Student: What is the starting design, and how does it sit on its target?

Tutor: It is a nanobody against a YgiT-type zinc finger protein from Cyanophyceae.

Target: MLPIDKCVVCNGNLLETNVTEIIKGGGNTATLKVKALVCQNCGERFYHADTIRRFETIKLKLEKQETQDLIPVGQSFEVA

Starting nanobody: EVQLVESGGGLVRAGGSLRLSCAASLRTFNIRFLLSGWFRQDPGKEREFVAAIRSSDGSTSYPDSVKGRFTISKDNARNAVYLQMNNLKPEDTAVYYCAVITKRLDTGLYVYYWGQGTQVTVSS

In silico complex, binder last:
């Protein structure tokens, strides 16, 4: 929980909600839903420190090609 | 990464004073502090805002319940935030938490941190 109810960027109201984040590493992309405080005016997202640690852990796994525990959700393509 | 540790809590009689300290330790460079604050939580209630100080201009804010009695300050050299609490009342009894909002300059992400809390008890 953020200790204030106003966005430090624009002073808008904050709402705790689930957001989808994208983590890239090792040529792979992973997505996950996390809780964040989202400013209802400017859309800026504020994360608890534990959530940032999760992002860093996932990025390291992707860089090491440790994807066997991940669920495939689709394909992505490079445009030539 | 920021770790926050509060100290200075304890038992005090009504009318007394306490000074809380919050020490921030950094494991990661390129972090900008935006806001530092103190919050408190009564048993069985939501956390309540107590004081905040902005890093950009040093401006402070307080709710009416503590205004004139509590003063937040910070020491940039020590990465510390303080709460001076004067004329304490029994209703000030709570666990007091330090919190900061930061921006990671390498990623642009806004990150908030809570301390583990320190107990303040004010007896009649």
């Amino acid at each position: 929980m953020l200790p204030i109810d106003k966005c430090v960027v624009c002073n808008g109201n904050l709402l705790e909600t689930n957001v989808t984040e994208i983590i890239k590493g090792g040529g792979n992309t992973a997505t996950l839903k996390v809780k964040a405080l989202v400013c209802q005016n400017c859309g800026e997202r504020f994360y608890h420190a534990d959530t940032i640690r999760r992002f860093e852990t996932i990025k390291l796994k992707l860089e090491k090609q440790e994807t066997q525990d991940l669920i495939p959700v689709g394909q992505s393509f490079e445009v030539a | 990464e920021v770790q926050l540790v509060e100290s200075g809590g304890g038992l005090v009689r009504a009318g007394g004073s306490l000074r809380l300290s919050c020490a921030a330790s950094l494991r990661t460079f390129n972090i900008r502090f935006l806001l530092s604050g103190w919050f408190r939580q009564d048993p069985g209630k939501e956390r309540e805002f107590v004081a905040a100080i902005r890093s950009s201009d040093g401006s402070t804010s307080y709710p009416d319940s503590v205004k004139g009695r509590f003063t937040i300050s910070k020491d940039n050299a020590r990465n510390a935030v303080y709460l001076q609490m004067n004329n304490l009342k029994p209703e000030d009894t709570a666990v007091y938490y330090c919190a900061v909002i930061t921006k990671r300059l390498d990623t642009g992400l806004y990150v908030y941190y809570w301390g583990q809390g320190t107990q303040v008890t004010v007896s009649s």

Numbering runs sequentially along each chain rather than by an antibody scheme. All structures and effects here are computer predictions, with no laboratory measurement behind them.

The binder's CDR3 runs along a target strand, with Tyr110 and Tyr112 making backbone hydrogen bonds to target Tyr47, and Tyr112 another to Ala49. Binder Leu34, Leu35, Phe39 and Trp114 cover the target's N-terminal loop around Pro3, Ile4 and Val8. Binder Glu1 and Arg104 form salt bridges with Arg53 and Glu56 on a target helix.

Student: What does Y112F do in CDR3?

Tutor: Predicted affinity decreases sharply. Binder Tyr112 lies against target Leu37, Phe46, Tyr47 and His48. Phenylalanine, which lacks only the hydroxyl, keeps those contacts and the backbone bonds, and adds target Pro3. The contacts do not explain the loss.

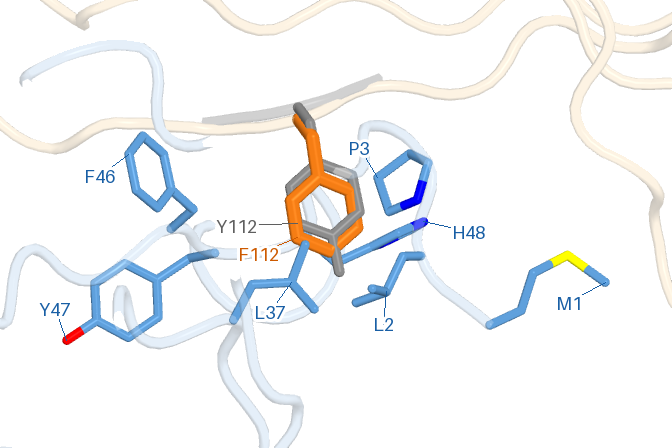
Y112F, with the old side chain gray, the new one orange, and target residues including Leu37, Phe46 and His48 blue. These views use one predicted model apiece and draw its polar contacts as dashes; the description keeps to bonds found in a majority of the models.

Student: And a larger ring, Y112W?

Tutor: The predicted effect is negative, though less severe. Tryptophan keeps tyrosine's partners and backbone bonds and also reaches target Pro3. Its bulk may fit less comfortably, but no lost contact shows that.

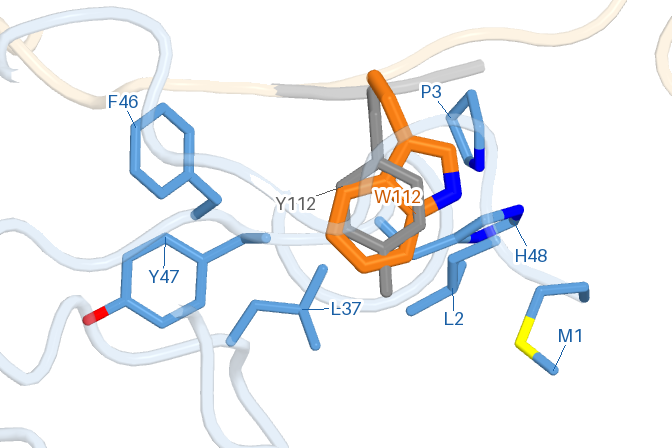
Y112W beside target Pro3, Leu37, Phe46 and His48.

Student: What about Y112L?

Tutor: Predicted affinity decreases greatly, and the mutant has no reliable pose. Leucine is hydrophobic, but I infer that its branched shape cannot replace a flat ring against target Phe46 and His48.

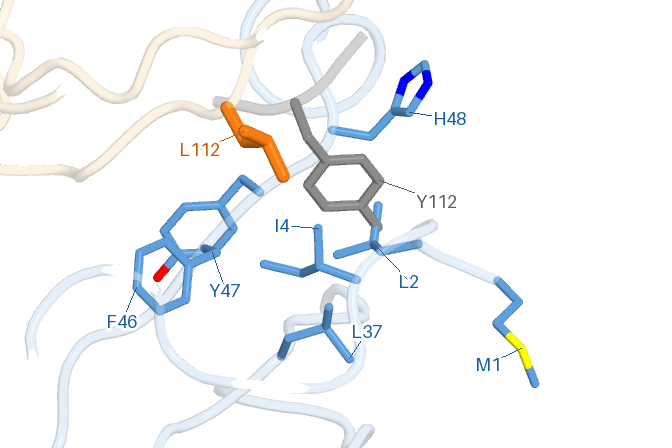
Y112L with target Leu37, Phe46, Tyr47 and His48.

Student: How does L35W fare in CDR1?

Tutor: Predicted affinity is essentially unchanged. Binder Leu35 touches target Ile4, whereas tryptophan spreads over Pro3, Ile4 and Val8. Elsewhere, binder Arg47, Arg54 and Leu109 pick up target Met1, Asn11 and Phe55, respectively. More contact need not mean a better design, and the starting sequence remains the reference.

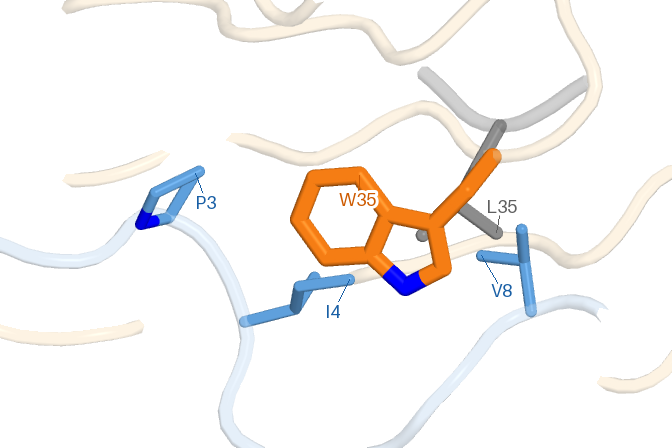
L35W near target Pro3, Ile4 and Val8.

Student: What happens with Y113D in CDR3?

Tutor: Predicted affinity increases, and this mutant becomes the reference. Binder Tyr113 simply rests on target Ala49. Aspartate retains that contact and adds a hydrogen bond to target His48. A short carboxylate is a good partner for a histidine ring, which plausibly accounts for the gain.

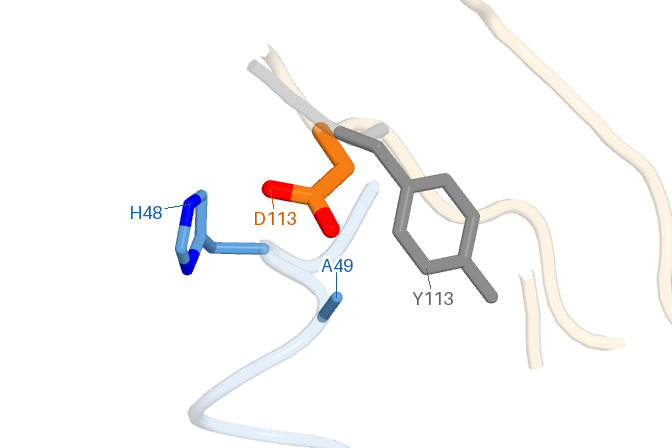
Y113D next to target His48 and Ala49.

Student: With Asp113 in place, what does Y112R do?

Tutor: It has a strongly negative predicted effect. The reference's Tyr112 nestles among target Pro3, Leu37, Phe46, Tyr47 and His48, while the arginine mutant cannot be placed with confidence. A flexible, charged side chain probably suits this largely nonpolar site poorly.

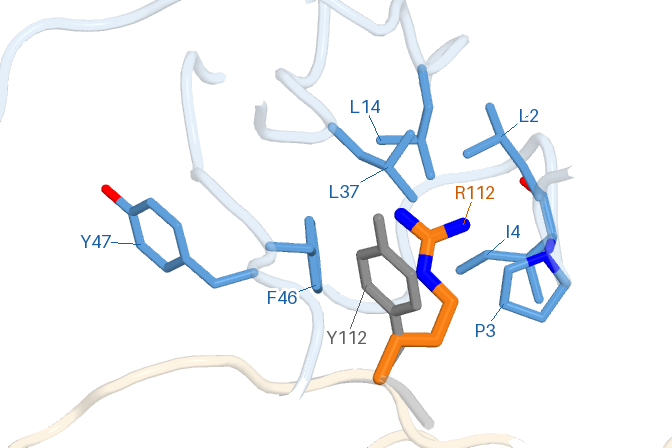
Y112R laid onto the reference's pose, with target Pro3, Leu37, Phe46 and Tyr47.

Student: And Y110E together with V111M?

Tutor: Predicted affinity decreases substantially. Binder Tyr110 lies on target Val9, Glu44 and Phe46. Glutamate keeps the backbone bond to target Tyr47, but loses Val9 and puts a negative charge close to Glu44. Methionine at binder position 111 touches target Ala49 and Ile52, as valine does. Repulsion is a reasonable suspect, although the two mutations cannot be judged separately.

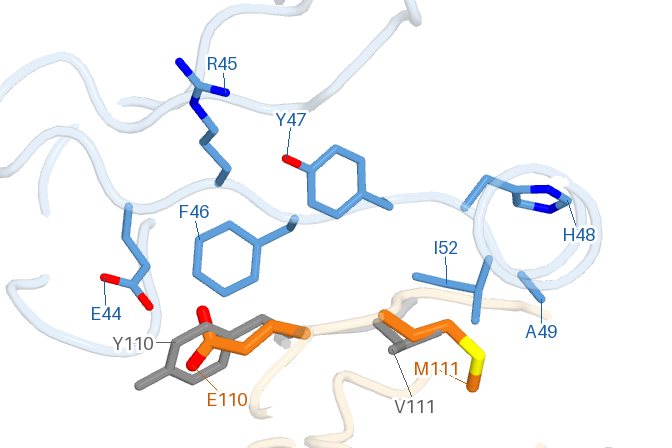
Y110E and V111M with target Glu44, Phe46, Ala49 and Ile52.

Student: What does the CDR3 mutation Y112T give?

Tutor: A large decrease in predicted affinity, with no dependable pose. Threonine has a hydroxyl and generally suits strands, but it is probably too short to cover the surface that tyrosine spans between target Leu37, Phe46 and His48.

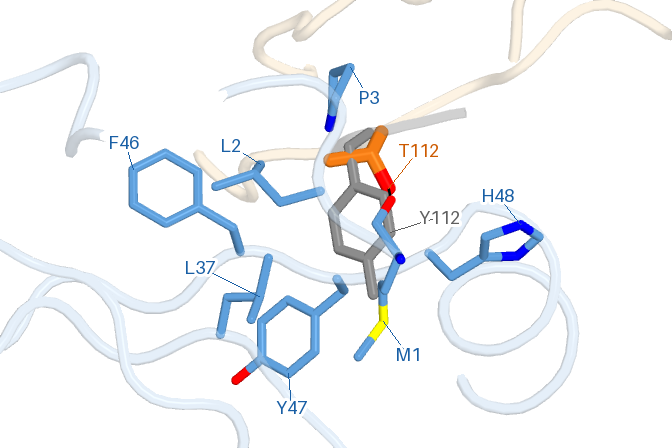
Y112T among target Leu37, Phe46, Tyr47 and His48.

Student: How about G37L in CDR1?

Tutor: The predicted effect is positive, so Leu37 joins Asp113 in the reference. Binder Gly37 has no side chain and no lasting target contact, whereas leucine meets target Leu2. Binder Ile101 also gains Leu2, and binder Arg47 gains target Pro3 as Tyr112 lets go of it. Filling space beside the target's hydrophobic N-terminus is the likely benefit.

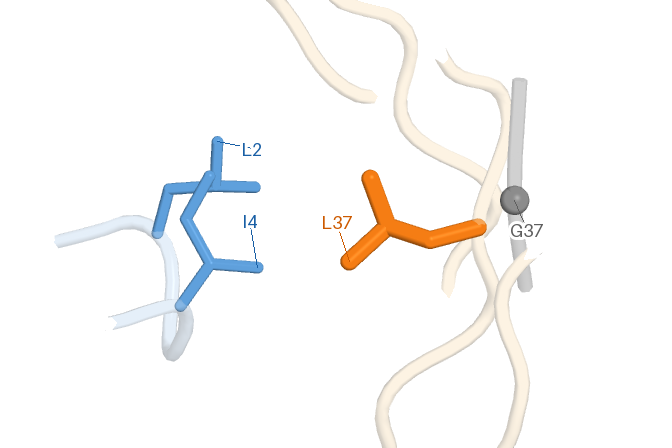
G37L with target Leu2 and Ile4.

Student: What comes of R54M in CDR2?

Tutor: Predicted affinity holds steady. Binder Arg54 hydrogen-bonds to the backbone of target Val8, while methionine makes no persistent contact. That bond appears dispensable, but removing it brings no advantage, so arginine stays.

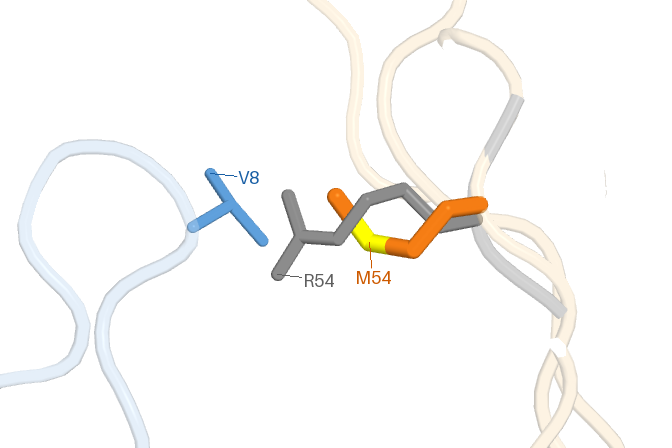
R54M near target Val8.

Student: What if the binder's new leucine is shortened, with L37V?

Tutor: The predicted effect is neutral. Valine loses target Leu2 and only grazes Pro3 and Ile4. Binder Phe39 and Ile101 also lose Leu2, and Arg47 loses a hydrogen bond to the backbone of target Met1, but binder Tyr112 and Trp114 gain Pro3. The N-terminus seems able to settle in more than one way, so the Leu2 contact cannot be the whole advantage over glycine. Leucine is retained.

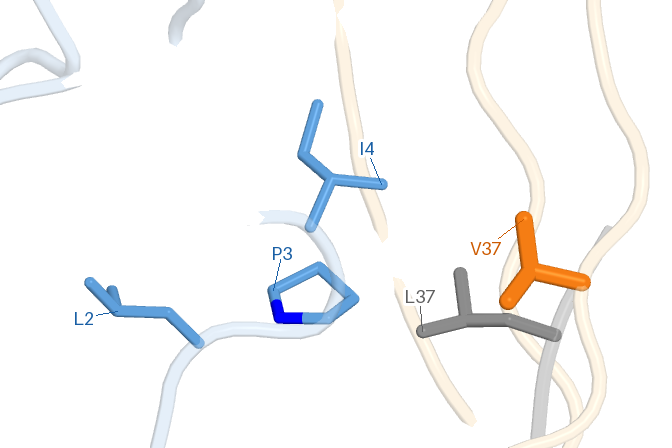
L37V beside target Leu2, Pro3 and Ile4.

Student: And Y110F?

Tutor: There is no appreciable change in predicted affinity. Phenylalanine preserves the contacts with target Val9, Glu44 and Phe46 and the backbone bond to Tyr47. The hydroxyl of binder Tyr110 apparently contributes little, and the reference stands.

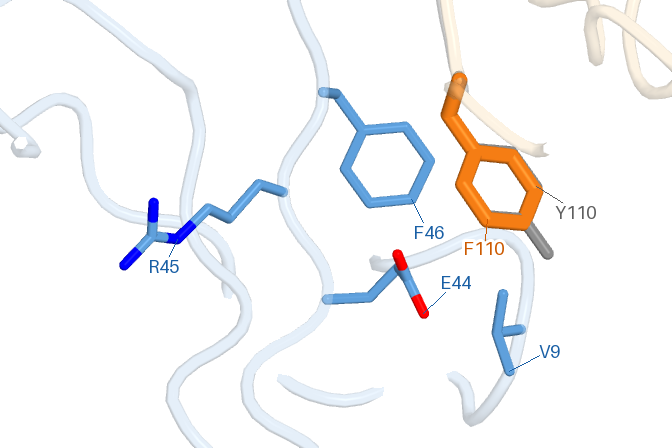
Y110F with target Val9, Glu44 and Phe46.

Student: What do L109Y and Y110N do together in CDR3?

Tutor: Predicted affinity increases, and both mutations enter the reference. Binder Leu109 touches only target Ile52, while tyrosine extends across Tyr47, Ile52 and Phe55, a good setting for an aromatic ring. Binder Asn110 gives up target Val9 but hydrogen-bonds to Glu44 and the backbone of Arg45, keeping the Phe46 contact and the backbone bond to Tyr47. Binder Arg47 and Ile101 shed some contact with the target's N-terminal loop.

Student: Which mutation deserves the credit?

Tutor: Neither appears alone, so that remains open. Chemically, though, asparagine's neutral amide can donate a hydrogen bond to target Glu44, where a glutamate presents a like charge.

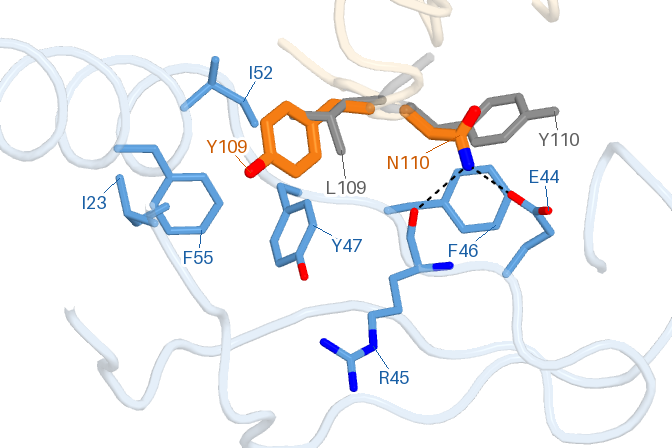
L109Y and Y110N with target Glu44, Arg45, Tyr47, Ile52 and Phe55.

Student: What about A99T, at the base of CDR3?

Tutor: Its predicted effect is negative. Binder Ala99 just brushes target Leu2, whereas threonine presses on Pro3. Binder Leu37, Phe39 and Ile101 all lose Leu2, with Leu37 and Ile101 shifting to target Ile4, and Ile101 also to Val8. L37V loses Leu2 contacts without penalty, so that alone is an incomplete explanation. The branched, polar threonine may crowd this nonpolar spot.

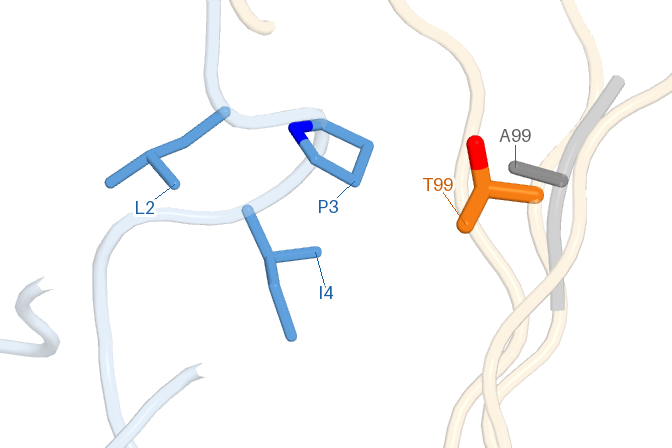
A99T near target Leu2, Pro3 and Ile4.

Student: How does Y112D fare?

Tutor: Predicted affinity decreases steeply. In this reference, binder Tyr112 contacts target Met1, Leu2, Leu37, Phe46, Tyr47 and His48. Aspartate keeps the backbone bonds but packs only against Leu2 and His48. Binder Asp113 loses its hold on target His48 and Ala49, and the salt bridge from Arg104 to target Glu56 disappears, although binder Lys103 forms one with Glu44. Backbone pairing seems insufficient when a small, charged group replaces the ring.

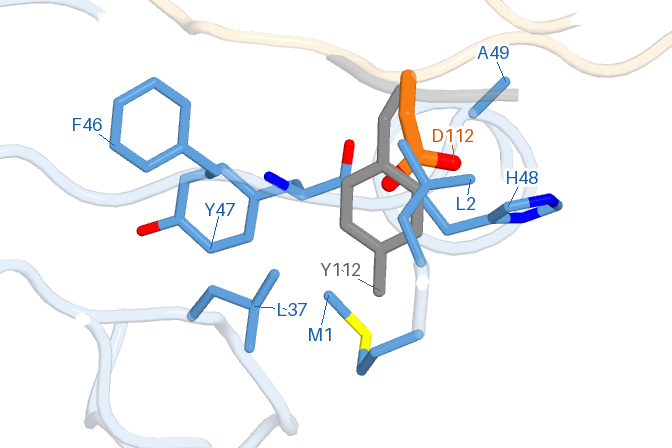
Y112D with target Leu2, Leu37, Phe46 and His48.

Student: And V111W, next door?

Tutor: That mutation has a negative predicted effect. Tryptophan touches the same target helix residues as valine, Ala49 and Ile52, so its extra size gains no new partner. Valine may simply fit better between strand and helix, though the contacts leave the cause unresolved.

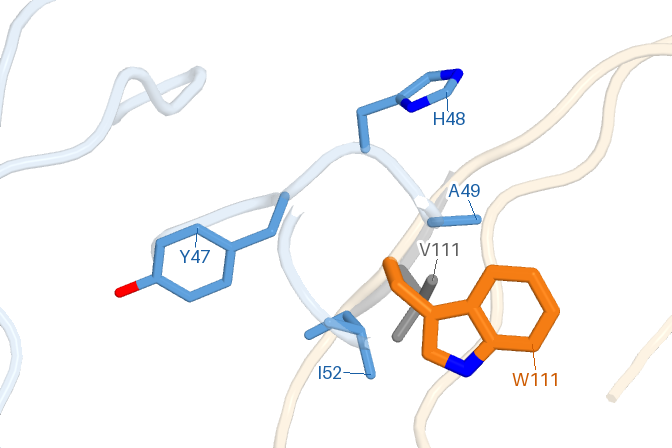
V111W beside target Ala49 and Ile52.

Student: What does Y112F do in the current reference?

Tutor: Here predicted affinity is about the same. Phenylalanine reproduces all of tyrosine's contacts, including target Met1 and Leu2, and both backbone pairings. The same mutation is very costly in the starting design, so its effect seems to depend on the surrounding sequence. Perhaps the mutations adopted since make the interface more tolerant. Tyrosine stays.

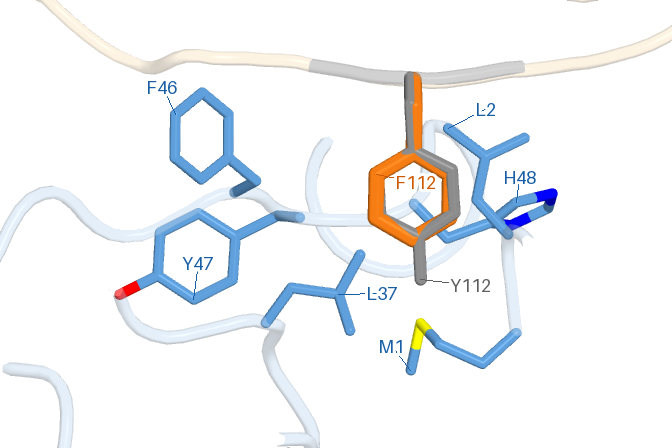
Y112F among target Met1, Leu2, Leu37, Phe46 and His48.

Student: What happens with L35G in CDR1?

Tutor: The predicted effect is negligible. Binder Leu35 now touches target Val8, and glycine gives that up. Meanwhile binder Ile101 gains Val8 and binder Leu37 gains target Ile4, which may compensate. The reference keeps its leucine.

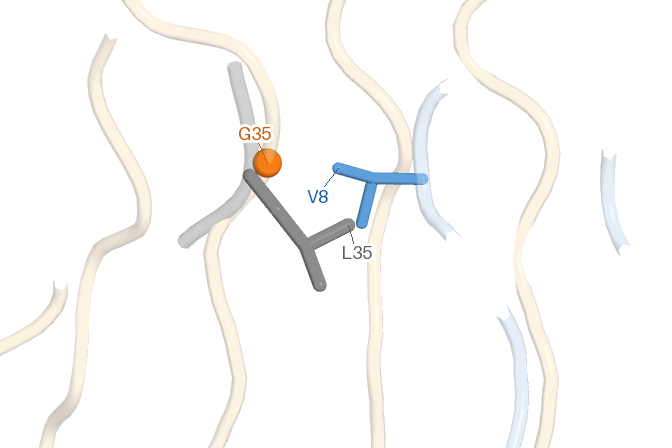
L35G near target Val8.

Student: Which design is best overall?

Tutor: The one carrying G37L, L109Y, Y110N and Y113D. Its predicted affinity is far higher than the starting design's, and its interface is modelled with confidence. In it, binder Asp113 also forms a salt bridge with target Arg53.

Final nanobody: EVQLVESGGGLVRAGGSLRLSCAASLRTFNIRFLLSLWFRQDPGKEREFVAAIRSSDGSTSYPDSVKGRFTISKDNARNAVYLQMNNLKPEDTAVYYCAVITKRLDTGYNVYDWGQGTQVTVSS

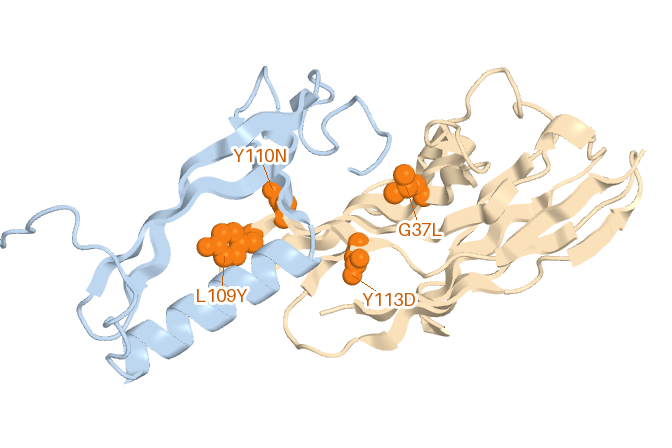
The whole final complex, with the target pale blue, the binder pale orange, and side chains that differ from the start as orange spheres.

Student: So what does this target want from a binder?

Tutor: The predictions favor a CDR3 that pairs its backbone with target Tyr47 and Ala49 and sets an aromatic ring at binder position 112 against target Leu37, Phe46 and His48. Tyrosine is the safest choice there, with phenylalanine matching it only in the improved background.

Around that anchor, they favor aspartate at binder position 113, facing target His48 and Arg53, and a compact valine at 111. Binder Tyr109 and Asn110 are favored as a pair, the ring over target Tyr47, Ile52 and Phe55 and the amide beside Glu44. Near the target's N-terminus, leucine or valine suits binder position 37, and alanine suits 99. Binder positions 35 and 54 appear forgiving.

The predictions argue against nonaromatic residues or tryptophan at binder position 112, tryptophan at 111 and threonine at 99. A negative charge at 110, next to target Glu44, is probably best avoided too, although that evidence comes from a double mutant.